Researcher: What is the target, and where does the antibody sit?

Modeller: It is a bacterial DUF3791 domain-containing protein. The site is mostly helical, mixing aromatic, aliphatic and acidic side chains. All structures and binding changes here are computed, not measured.

Researcher: The target sequence is MSKEGNFLVYCIEKYKSAKHLTGKQVSELFSQYNVWDYIYSCFEALHTTGDNYIVEDIDLYIEARQQQTIA

The starting Fv, with heavy chain (HC) and light chain (LC) each numbered sequentially, is VH: QVQLQESGPGLVKPSETLSLTCTVSGGSISSSGYIWTWIRQSPGKGLEWIGHIIPGLPTIYNPSLKSRLTISIDTSKTQFSLKLSSVTAADTAIYYCVRDLGSRGFDIWGQGTMVTVSS VL: DIQMTQSPSSLSASVGDRVTITCQASQDIYKVLNWYQQKPGKAPKLLIYDASSLQTGVPSRFSGSGSGTDFTFTISSLQPEDIATYFCQHGLILRVAFGGGTKVEIK

What does HC Y61P/LC R95K do?

Modeller: Predicted binding is about the same. LC R95, in CDR-L3, forms salt bridges with target E56 and D57 and hydrogen-bonds to the Y53 backbone. Lysine keeps only the E56 bridge and packing on L60, while HC 61 loses a marginal contact. The pose shifts, and new HC packing around target C42, E44 and A45 may compensate. The parent sequence stays.

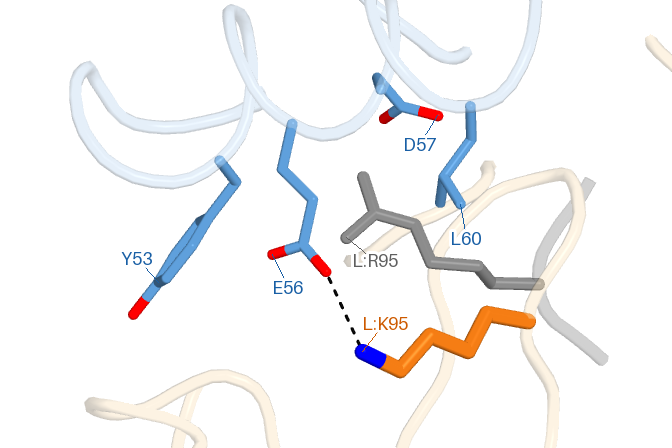
LC R95K near target Y53, E56, D57 and L60, with the old side chain gray, the new orange and the target blue. Here and below, any dashes link polar atoms that lie close in one sampled model; only those that persist from model to model count as bonds in the text.

Researcher: And HC T59K/LC L92N?

Modeller: Predicted binding is weaker. In the parent sequence, HC T59 makes a backbone hydrogen bond to target Q68, and LC L92 packs against A45 and Y53. The variant has no reliable pose, so the cause is unclear.

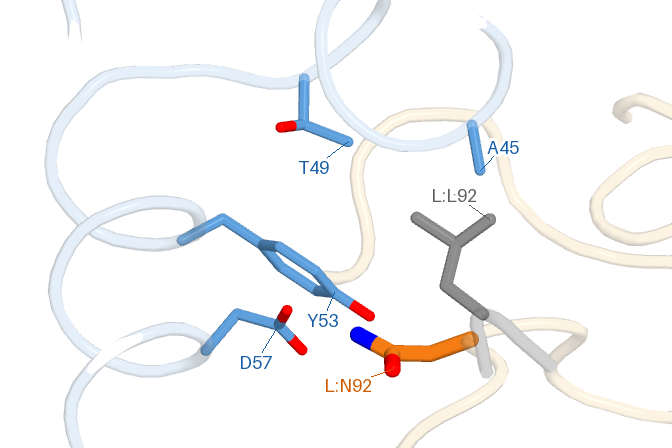
LC L92N, overlaid on the parent pose, near target A45, Y53 and D57.

Researcher: What about LC V32I alone?

Modeller: It weakens predicted binding and leaves the pose uncertain. This CDR-L1 valine only grazes target T48 and T49; extra branched bulk may fit poorly beside those threonines.

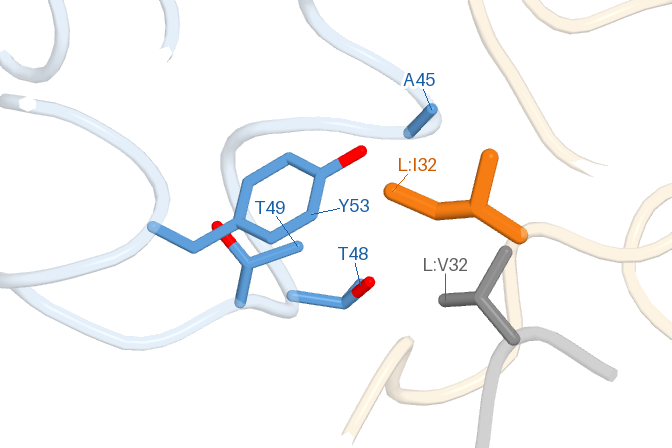
LC V32I near target T48 and T49.

Researcher: LC Q27H/R95N?

Modeller: Predicted binding weakens, with no dependable pose. LC Q27 is peripheral, so I suspect the loss of the arginine's charge beside target E56 and D57, though neither swap is isolated.

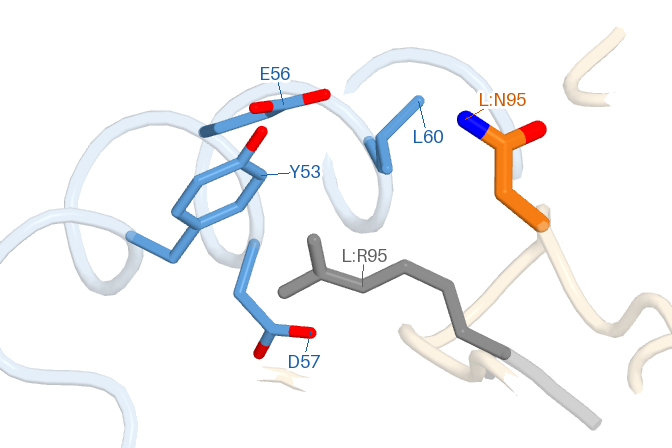
LC R95N near target E56 and D57.

Researcher: How does LC L92M/L94V fare?

Modeller: Predicted binding hardly moves. Methionine keeps the leucine's contacts and adds target L46 and T49, while valine still covers L60 and Y61. These hydrophobic replacements seem tolerated, but are not carried forward.

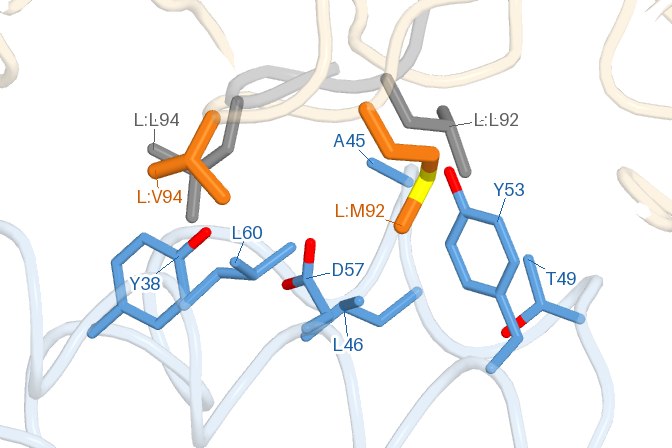
LC L92M/L94V near target L46, T49, Y53 and L60.

Researcher: HC T59K/LC V32K?

Modeller: Predicted binding is stronger, and this becomes the parent sequence. HC K59 keeps the backbone bond to target Q68. LC K32 hydrogen-bonds to T48, which valine only brushed. A flexible donor plausibly suits this polar loop, although the swaps share the credit.

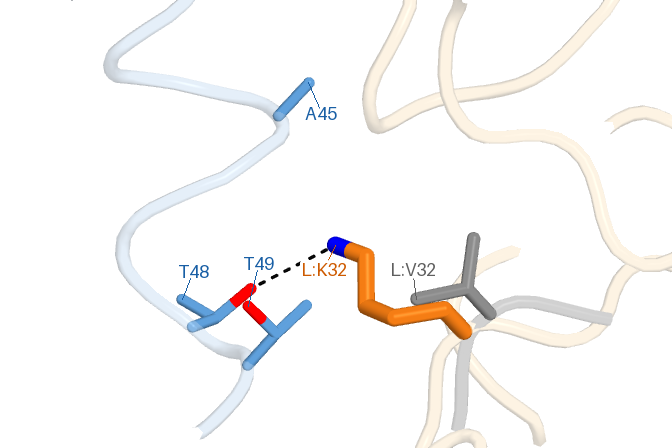
LC V32K near target A45, T48 and T49.

Researcher: HC I54M/LC R95I?

Modeller: Predicted binding is far weaker, and no convincing pose emerges. HC I54 has only glancing contact with target C42. Isoleucine at LC 95 cannot form the arginine's salt bridges, the likelier cause.

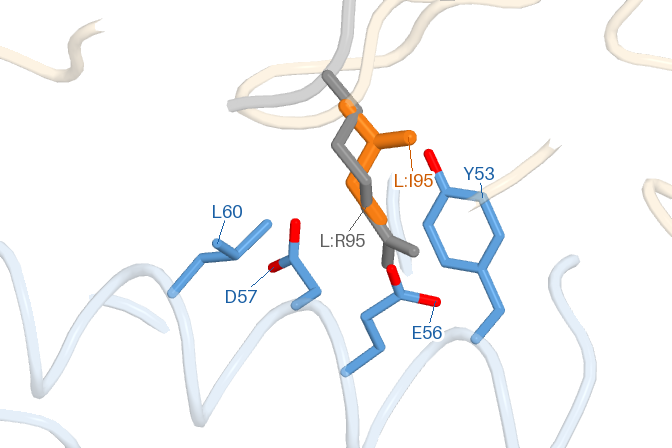
LC R95I near target E56 and D57.

Researcher: HC S103H/LC R95N?

Modeller: Again predicted binding is much weaker, without a trustworthy pose. HC S103 lies against target A45, where histidine might crowd, and LC 95 once more loses its positive charge. Either could matter.

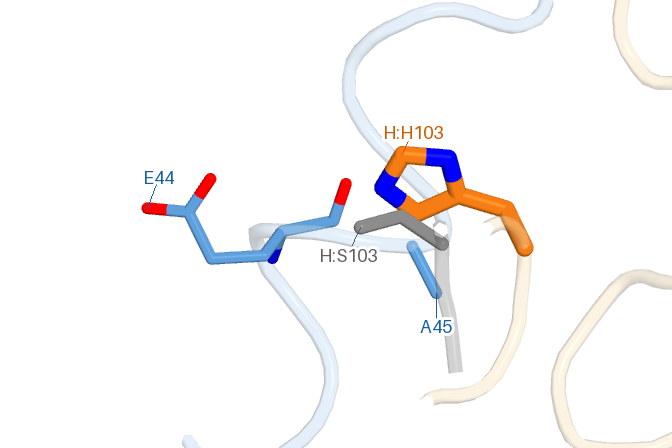
HC S103H, overlaid on the parent pose, near target E44 and A45.

Researcher: What does HC G102I do?

Modeller: It strengthens predicted binding and is kept. This CDR-H3 glycine has no stable contact, whereas isoleucine rests on target A45, and neighbouring HC S103 moves from A45 to E44. The added side chain probably buries more of a small hydrophobic patch.

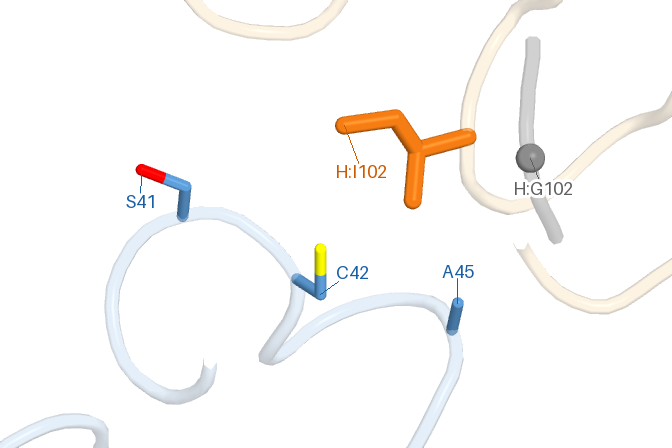
HC G102I near target C42 and A45.

Researcher: HC P58V/LC L92N?

Modeller: Predicted binding is stronger, so both swaps join the parent sequence. In CDR-H2, proline contacts only target R65, while valine also reaches Y61 and A64. LC N92 gives up the leucine's packing on A45 but hydrogen-bonds to Y53 and D57, and HC I102 shifts onto C42. L92N also appears in an earlier, weaker variant, so any benefit may depend on its surroundings.

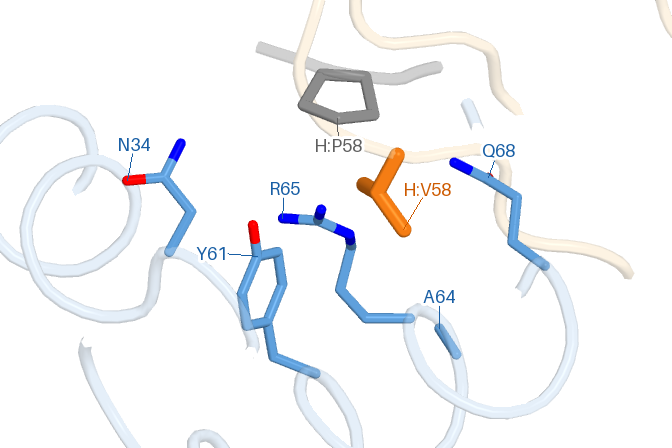
HC P58V near target Y61, A64 and R65.

Researcher: LC D28E/I29A?

Modeller: Predicted binding is essentially unchanged, and the parent sequence stands. Both original residues merely skim target Y53; glutamate still does, and alanine falls away. Gains and losses elsewhere appear to balance.

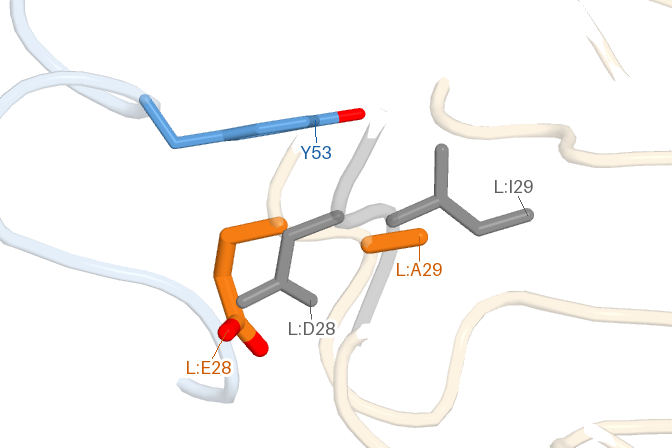
LC D28E/I29A near target Y53.

Researcher: HC S103Y/LC K32Y?

Modeller: Predicted binding becomes far weaker. HC Y103 leaves target E44 for C42 and A45. LC Y32 retains the lysine's current contacts, a bond to the A45 backbone and packing on A45 and T49, and adds a bond to T48. LC H90 loses its packing on target Y53, but the contacts hardly explain the drop. The rings may crowd A45, or the lysine's charge may matter.

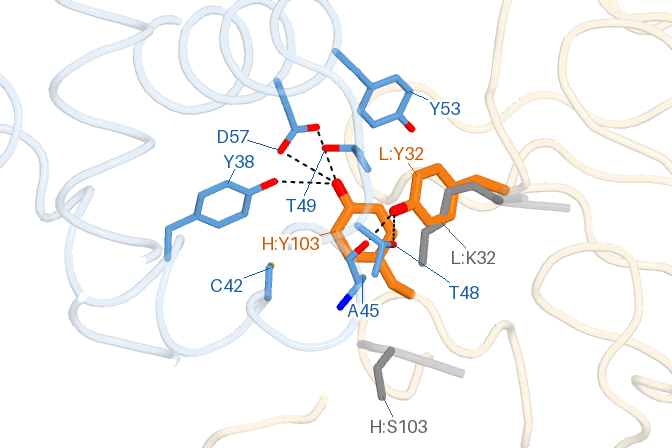
LC K32Y/HC S103Y near target C42, A45, T48 and T49.

Researcher: HC V58A/LC I29F?

Modeller: The result is much weaker predicted binding. Alanine keeps target Y61 but loses A64 and R65, and LC F29 makes no lasting contact. Nearby, HC L57 loses packing on target Y38 and Y61, and LC Y30 on Y53. Alanine may be too small, or phenylalanine may disturb CDR-L1.

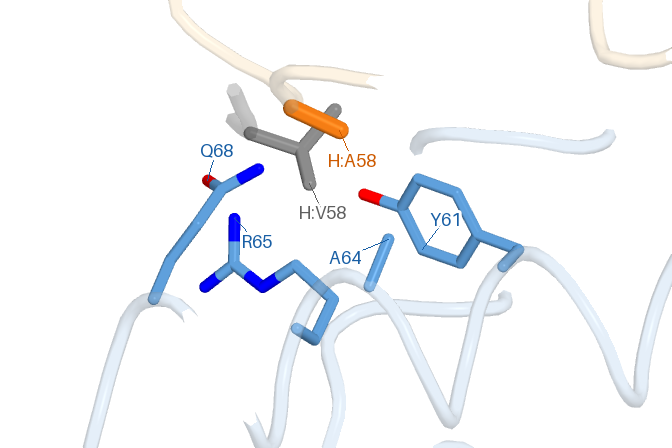
HC V58A near target Y61, A64 and R65.

Researcher: HC K59R/LC N92E?

Modeller: Predicted binding falls sharply. HC R59 keeps the backbone bond to target Q68 but loses the packing there. LC E92 forfeits the asparagine's hydrogen bonds to Y53 and D57 and puts a negative charge beside D57, so repulsion is a likely contributor.

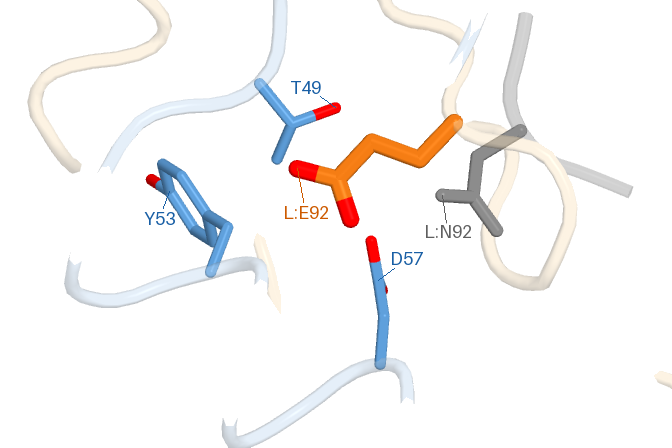
LC N92E near target Y53 and D57.

Researcher: HC L101E/S103G?

Modeller: This pair gives stronger predicted binding and is carried forward. Neither residue at HC 101 makes steady contact, and glycine only grazes target E44, where serine packs. LC I93 gains packing on C42 and A45, perhaps because CDR-H3 leaves more room, but the explanation is tentative.

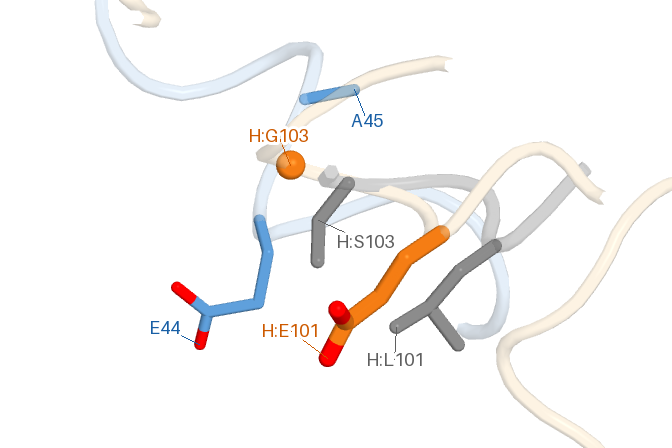
HC L101E/S103G near target E44 and A45.

Researcher: Which design is best overall?

Modeller: That last variant, with far stronger predicted binding than the start and a confidently modelled interface. It carries HC P58V/T59K/L101E/G102I/S103G and LC V32K/L92N: VH: QVQLQESGPGLVKPSETLSLTCTVSGGSISSSGYIWTWIRQSPGKGLEWIGHIIPGLVKIYNPSLKSRLTISIDTSKTQFSLKLSSVTAADTAIYYCVRDEIGRGFDIWGQGTMVTVSS VL: DIQMTQSPSSLSASVGDRVTITCQASQDIYKKLNWYQQKPGKAPKLLIYDASSLQTGVPSRFSGSGSGTDFTFTISSLQPEDIATYFCQHGNILRVAFGGGTKVEIK

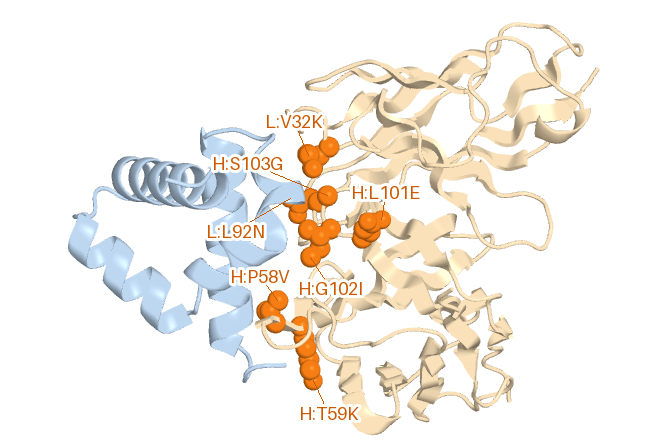
The final complex, target pale blue and binder pale orange, with changed side chains as orange spheres.

Researcher: So what does this target want?

Modeller: The predictions favor a positive residue at LC 95 facing target E56 and D57, and a neutral hydrogen-bonding residue at LC 92 for Y53 and D57. LC Y30 and H90 also engage target Y53, while a flexible donor at LC 32 suits the A45 backbone and nearby threonines.

They favor aliphatic side chains at HC 102 and LC 93 over target C42 and A45, at LC 94 against L60 and Y61, and at HC 58 across Y61, A64 and R65. HC 59 holds target Q68 through a backbone bond, and HC 103 does best small.

Though mostly judged from paired swaps, the changes to avoid are an uncharged LC 95, an acid at LC 92, alanine at HC 58, rings at HC 103, and isoleucine or tyrosine at LC 32.